Student: What is the target, and where does the binder sit?

Tutor: It is a cysteine-rich CPCC domain-containing protein from Bacteroidota. The site combines strands and loops bearing aromatic and acidic residues with a helix near the C-terminus. Every structure and binding outcome here comes from computation rather than experiment.

Student: The target sequence is: MNQELKQLHKRRDFFNRNLPKLEGADRRNDIKNLGNTCPSCGYPTLDERNAWDICSICFWEDDGQDDQDADKVYGGPNSDYSLTAHRLEWKENLEELKKESSVISEQFRRLDELIERDQESDIYEIMNLVEKVSEWFDGERKNALQHGV

The starting minibinder, 80 residues long, is: NEELAEYLSRLFQFLGSDVEIVEVGDDYIIADITQRDGEPLTEKMQKKYAKLAKRLFDEVKEVTFESLSEDSARVRIELR

Co-folded model of the target and the binder:
């Protein structure tokens, strides 16, 4: 749906504009620690594009795909998923998770609210929320490994 | 540490490798991994394996690789 893609682009644009401006970080560490935006969920979870790095939030394995080839299936780390297909499945999974967890629902609601306000000074709160969400998903994935995936 | 070795084995299998646990010690785990389907075990994959192991399991302090062949390596997992 066009609305979903518009929100994704707004999210990525916010991080692409504001992450490089963060004060006090080592230049090399800034780039790596602040991450690159994931082309599937839009959050800055990737240390390096096109390195098969795995998004901590939506679990996209980044093969370098982006909008220009989003519909292609390359058969690599994402198997038979195109980026377009992964974006759709992630949205559906997230909507189900929001029904099951008021904490996740509120965290993503707040993220959307803050990014929509587009205030540079909110970047610290936004990144703290991204980290909390990432940690929640890490816990879910660790639990799956412990119980047999 | 036997359970942790099994969980780490499952992680590496999910990421595309066959895994043989070689040794489980008090503060280390050693495994041999081989990429499936004739795929090379690249530095990108090694970084991914190490990053995810350390990220998902607080017990993991460091992960290092000794190449055995183009598609296989001995992995040393140092524990906290």
């Amino acid at each position: 749906m066009n609305q979903e893609l518009k929100q994704l682009h707004k999210r990525r644009d916010f991080f692409n504009r504001n992450l490089p401006k963060l004060e006090g970080a080592d230049r090399r560490n800034d780039i790596k620690n602040l991450g690159n935006t994931c082309p599937s969920c839009g959050y800055p979870t990737l240390d390096e594009r096109n390195a098969w790095d795995i998004c901590s939030i939506c679990f996209w394995e980044d093969d370098g795909q982006d909008d220009q080839d989003a519909d292609k299936v390359y058969g690599g780390p994402n198997s038979d998923y195109s980026l377009t297909a992964h974006r759709l499945e992630w949205k559906e999974n997230l909507e189900e998770l929001k029904k099951e967890s008021s904490v996740i629902s509120e965290q993503f609601r707040r993220l959307d609210e803050l990014i929509e306000r587009d205030q540079e000074s909110d970047i610290y709160e936004i990144m703290n929320l991204v980290e909390k969400v990432s940690e929640w998903f890490d816990g879910e994935r660790k639990n799956a490994l412990q119980h047999g995936v | 540490n036997e359970e942790l070795a099994e969980y780490l084995s499952r992680l590496f299998q999910f990421l595309g490798s066959d895994v043989e646990i070689v040794e489980v010690g008090d503060d280390y785990i050693i495994a041999d991994i081989t990429q499936r389907d004739g795929e090379p075990l690249t530095e990108k994959m090694q970084k991914k394996y190490a990053k995810l192991a350390k990220r998902l399991f607080d017990e993991v302090k460091e992960v290092t690789f000794e190449s055995l062949s183009e598609d296989s390596a001995r992995v040393r997992i140092e524990l906290r």

Each step mutates the parent sequence, meaning the best design so far. What do L11->A and M45->R do together?

Tutor: Predicted affinity falls, and the binder can't be placed reliably. In the parent sequence, L11 in helix 1 rests against target L145, and M45 in helix 2 against target W52. Shrinking one nonpolar side chain and charging the other could each be costly.

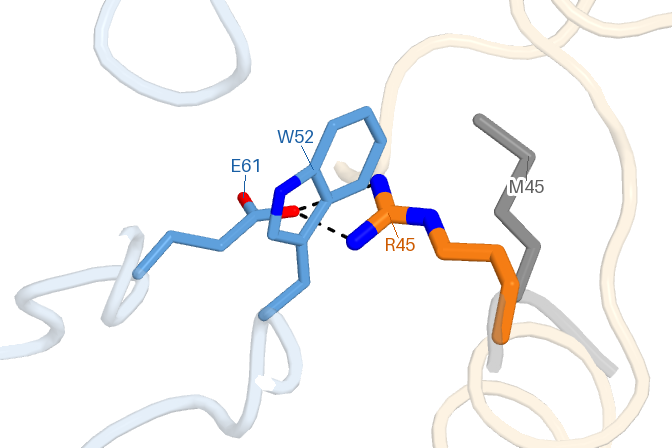
M45->R is shown near target W52 and E61, with the old side chain gray, the new one orange and target residues blue. Only one of the repeated predictions is pictured each time, with dashes for its possible hydrogen bonds; some don't hold up in repeat predictions, and the text doesn't count them.

Student: What about Y7->L with F14->W?

Tutor: The pair scores about level with the parent sequence and isn't kept. Both helix 1 positions retain their partners, target Q146 for position 7 and target F59 for position 14, suggesting some tolerance in side-chain size.

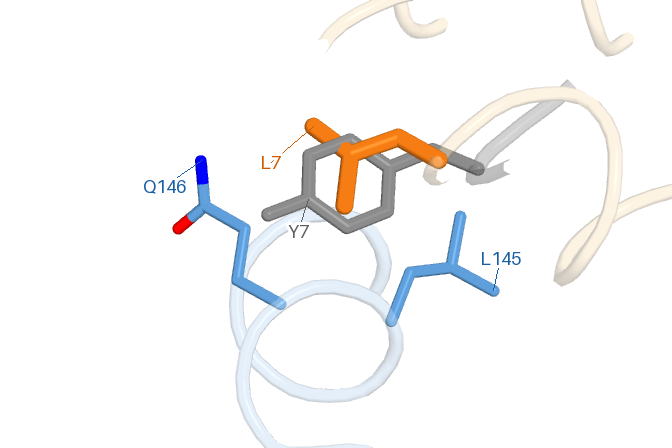
Y7->L is shown with target L145 and Q146.

Student: And D58->P?

Tutor: Predicted affinity hardly moves, so D58 stays. This loop aspartate has no consistent partner on the target, and proline only grazes target K142.

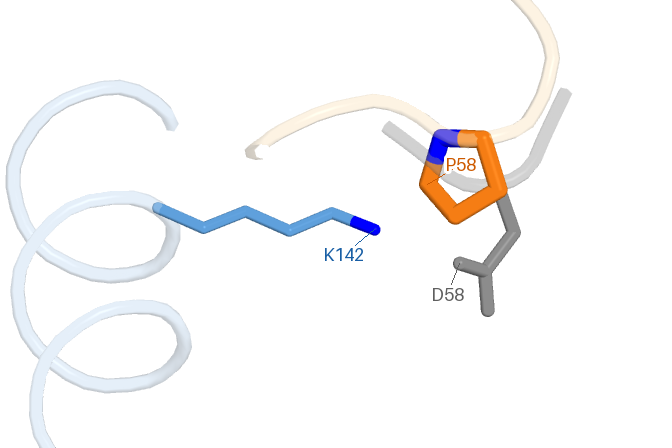
D58->P is shown with target K142.

Student: What happens with K48->N?

Tutor: The modelled interaction gets stronger, and N48 enters the parent sequence. The helix 2 lysine lies against target I54 and forms a salt bridge with target E61. Asparagine instead hydrogen-bonds to the backbone of target A51 and W52. A short amide meeting backbone groups may suit this spot better than a long, flexible charge.

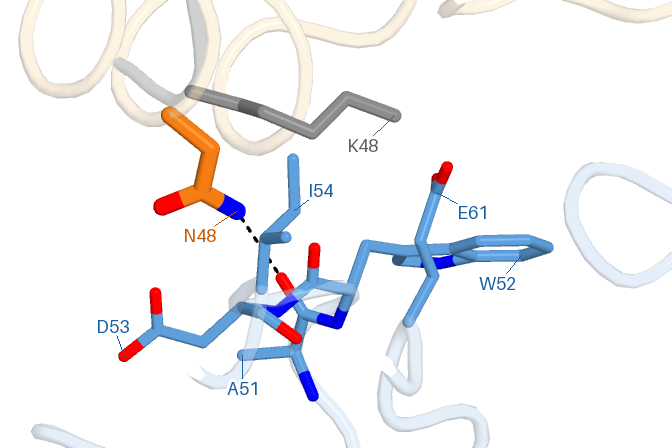
K48->N is shown with target A51, W52, D53, I54 and E61.

Student: How do L15->G and M45->F fare?

Tutor: That design is predicted to bind more weakly and is dropped. Glycine in helix 1 loses leucine's contact with target F59, and phenylalanine doesn't maintain methionine's contact with target W52. Binder N48 also loses its hydrogen bond to target A51. Poorer nonpolar packing is a plausible cause, but either mutation could be responsible.

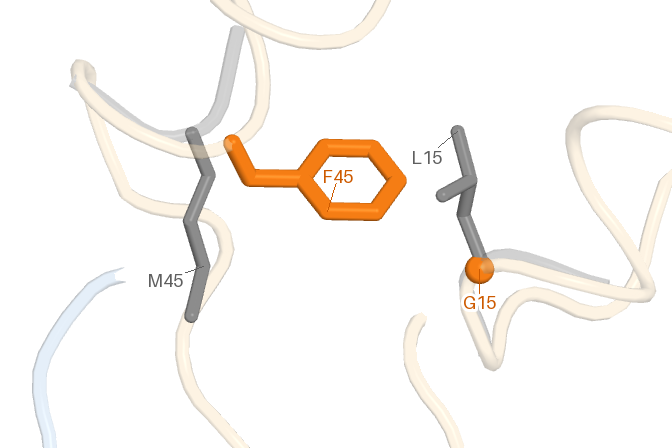
L15->G and M45->F are shown with the old binder laid onto the new pose.

Student: And E39->D with K51->P?

Tutor: They score below the parent sequence. Loop residue E39 leans on target G76, which the shorter aspartate scarcely reaches. Proline removes K51's salt bridges to target D47 and D53 and may strain helix 2. Binder R10 gains contact with target G148, apparently too little to compensate. The step doesn't separate the two mutations.

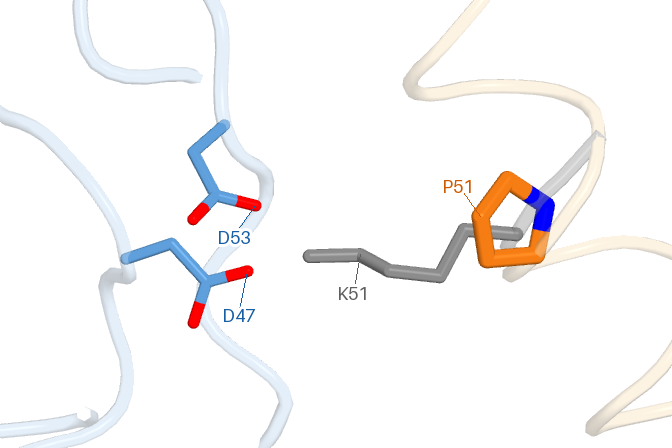
K51->P is shown with target D47 and D53.

Student: What comes of T42->N and E66->Q?

Tutor: Predicted affinity rises, and both are carried forward. Loop residue T42 has no lasting target contact, whereas asparagine brushes target W52. Position 66, in strand 3, has no stable partner before or after. These contacts don't explain the gain or show which mutation supplies it.

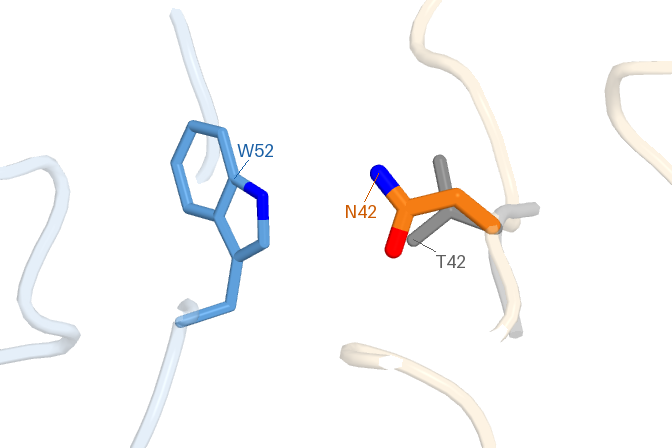
T42->N is shown with target W52.

Student: What does L11->K do?

Tutor: The modelled interaction gets much weaker, with no dependable binding pose. Leucine's contact with target L145 is hydrophobic, and burying a charge there is probably expensive. Alanine also failed here, though alongside another mutation, which fits a need for nonpolar bulk.

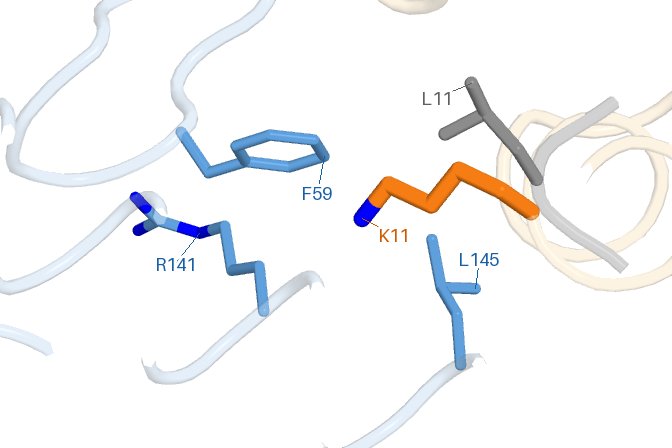
L11->K is laid onto the earlier design's pose, with target F59, R141 and L145.

Student: And K44->G?

Tutor: Predicted affinity is essentially unchanged, so K44 stays. This helix 2 lysine sits against target A51. Glycine only skims target A51 and W52, but binder N48 gains packing with target W52, perhaps offsetting the missing side chain.

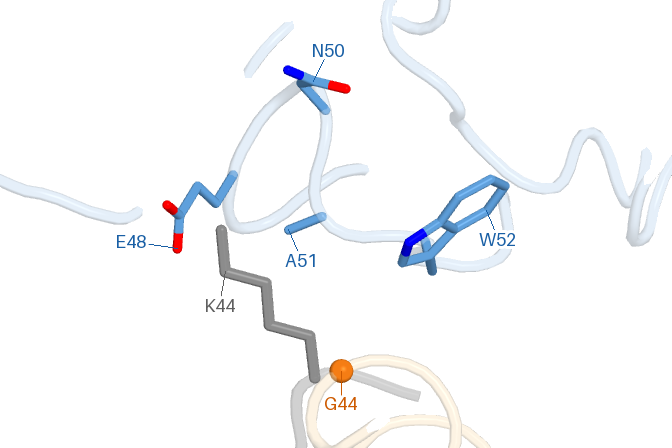
K44->G is shown with target E48, N50, A51 and W52.

Student: How about R55->E?

Tutor: It scores far below the parent sequence. From helix 2, arginine nestles against target S56 and D138, hydrogen-bonding to the first and forming a salt bridge with the second. Glutamate still touches target D138 but loses those bonds and brings two negative charges together, probably turning attraction into repulsion.

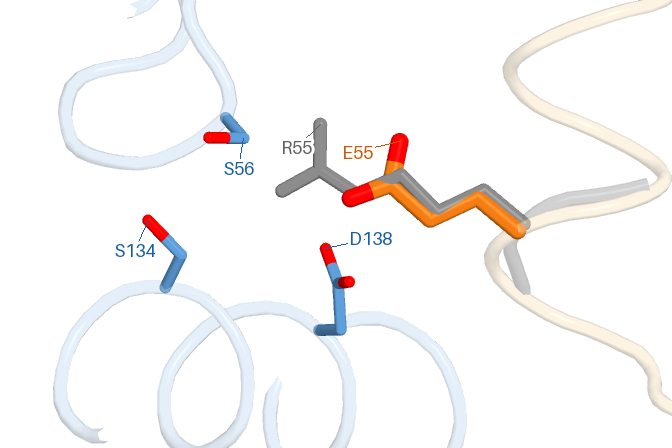
R55->E is shown with target S56, S134 and D138.

Student: What follows from F57->L?

Tutor: Predicted affinity falls. The loop phenylalanine spans target K142 and L145, while leucine reaches only the latter. Binder Y7 picks up target L145, and binder L56 picks up target R141 and K142, but these seem not to replace the ring's broad surface.

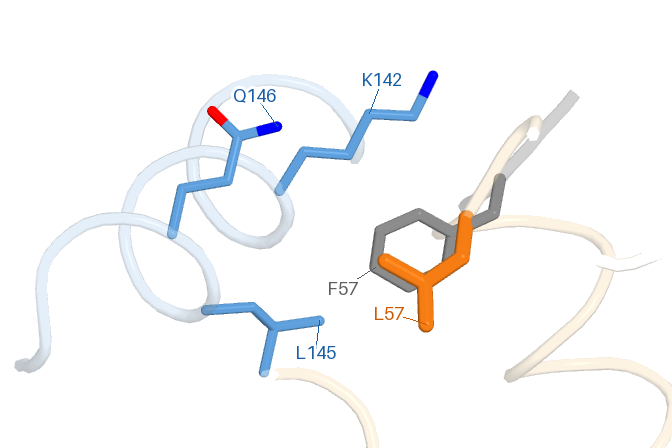
F57->L is shown with target K142, L145 and Q146.

Student: And K51->R?

Tutor: The variant is predicted to bind more weakly. Arginine makes salt bridges to target D47 and D53 just as lysine does, so the contacts leave the loss unexplained. Preserving charge doesn't guarantee an equivalent fit.

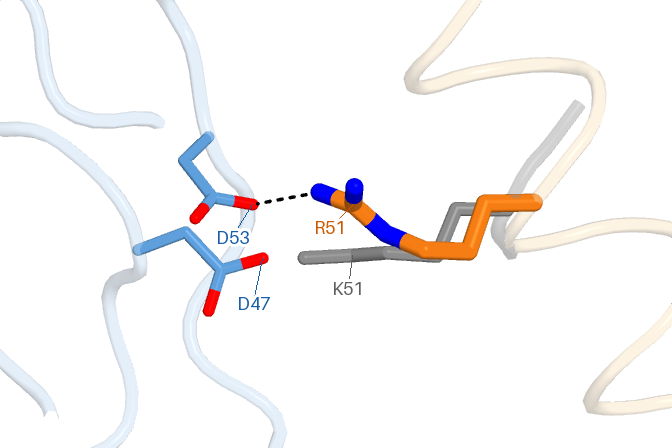
K51->R is shown with target D47 and D53.

Student: What about K44->R?

Tutor: The modelled interaction gets weaker. Arginine keeps the contact with target A51, adds target W52 and hydrogen-bonds to the backbone of target N50. Meanwhile, binder E39 loses target G76, so the local gains may come at the neighboring loop's expense.

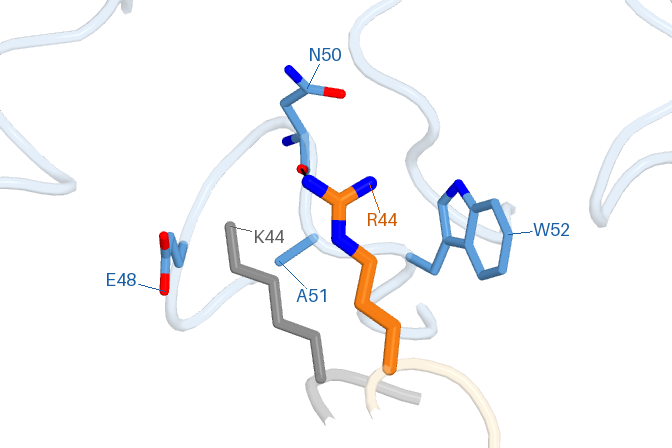
K44->R is shown with target E48, N50, A51 and W52.

Student: How does the step with R10->N and L56->F go?

Tutor: Predicted affinity falls sharply. In helix 1, asparagine retains arginine's packing and backbone hydrogen bond with target L145 but loses target G148. In helix 2, leucine touches only target D138, while F56 adds target R141, K142 and L145, including a backbone hydrogen bond with K142. Binder L52 shifts from target F59 to I54. The ring might displace the helix, or the arginine might be missed; the contacts don't settle it.

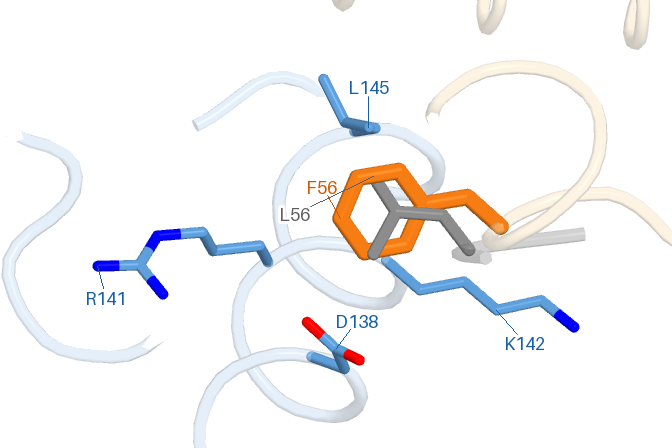
L56->F is shown with target D138, R141, K142 and L145.

Student: And E39->V?

Tutor: It is predicted to bind more tightly, and V39 joins the parent sequence. Both side chains rest on target G76, so no new contact explains this. A compact, uncharged residue may be easier than a carboxylate to bury against that glycine-rich loop.

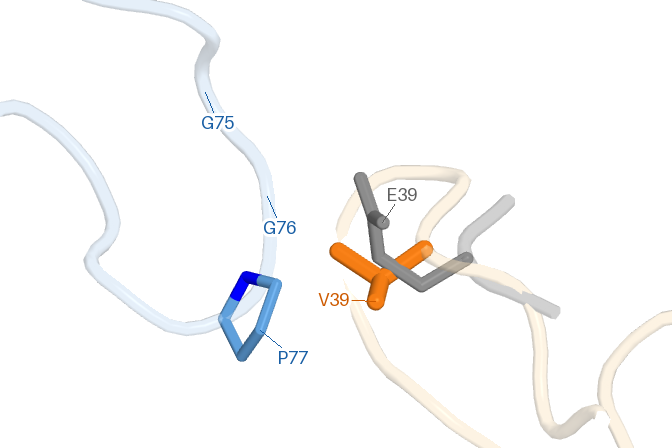
E39->V is shown with target G75, G76 and P77.

Student: What do Y49->R and K61->R give?

Tutor: The modelled interaction stays about the same, and neither is kept. In helix 2, arginine 49 forms a salt bridge with target E61, where tyrosine has no regular partner. Binder position 61, in strand 3, makes no persistent contact either way. The cost of taking charges out of water may offset the bridge.

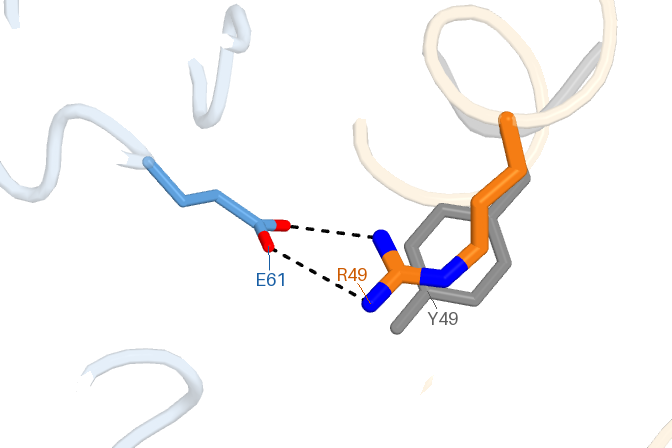
Y49->R is shown with target E61.

Student: What about K44->G with Y49->R?

Tutor: This pair scores above the parent sequence, and both are adopted. Glycine trades lysine's packing against target A51 for light contact with target A51 and W52, and arginine again pairs with target E61. Binder N42 settles against target W52, while binder M45 loses target P77. Neither mutation brought a gain in its earlier setting, so they may cooperate, although glycine was previously tried without V39.

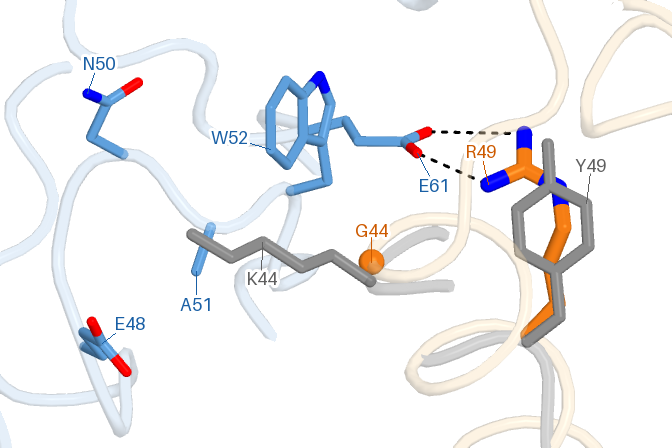
K44->G and Y49->R are shown with target E48, N50, A51, W52 and E61.

Student: And K61->R alone?

Tutor: Predicted affinity holds about steady, so lysine stays. Neither side chain engages the target consistently from this strand.

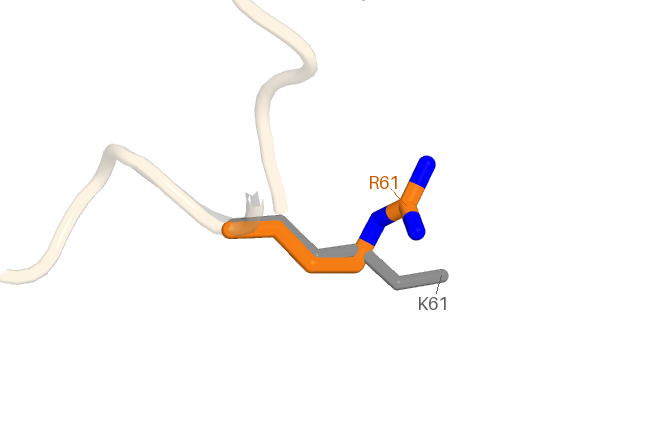
K61->R is shown on the binder.

Student: Which design is best overall?

Tutor: The one carrying E39->V, T42->N, K44->G, K48->N, Y49->R and E66->Q. It scores far above the start, with a confidently predicted interface. Its sequence is: NEELAEYLSRLFQFLGSDVEIVEVGDDYIIADITQRDGVPLNEGMQKNRAKLAKRLFDEVKEVTFQSLSEDSARVRIELR

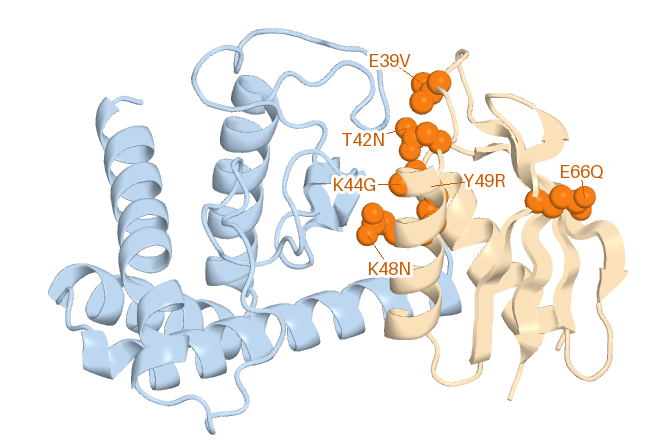
The final complex is shown with the target pale blue, the binder pale orange and side chains that differ from the start as orange spheres.

Student: So what does this target want from a binder?

Tutor: The predictions favor nonpolar bulk on its hydrophobic surfaces: binder L11 and aromatic F57 against target L145, binder F14, L15 and L52 around target F59, and binder M45 on target W52. Of these, only positions 11 and 57 are tested alone.

They also favor positive charges facing its acids, especially binder R55 at target D138 and lysine at binder position 51 for target D47 and D53. Binder R49 reaches target E61, with a gain seen only alongside G44. Near the target's backbone they prefer compact, neutral side chains: binder N48 for hydrogen bonds and V39 for packing. Binder N42 adds contact with target W52, though its benefit isn't separated from Q66.

They disfavor a charge at binder position 11, an acid at 55, leucine at 57 and arginine at 44 or 51. Extra contacts alone don't ensure tighter predicted binding, particularly when others are lost elsewhere.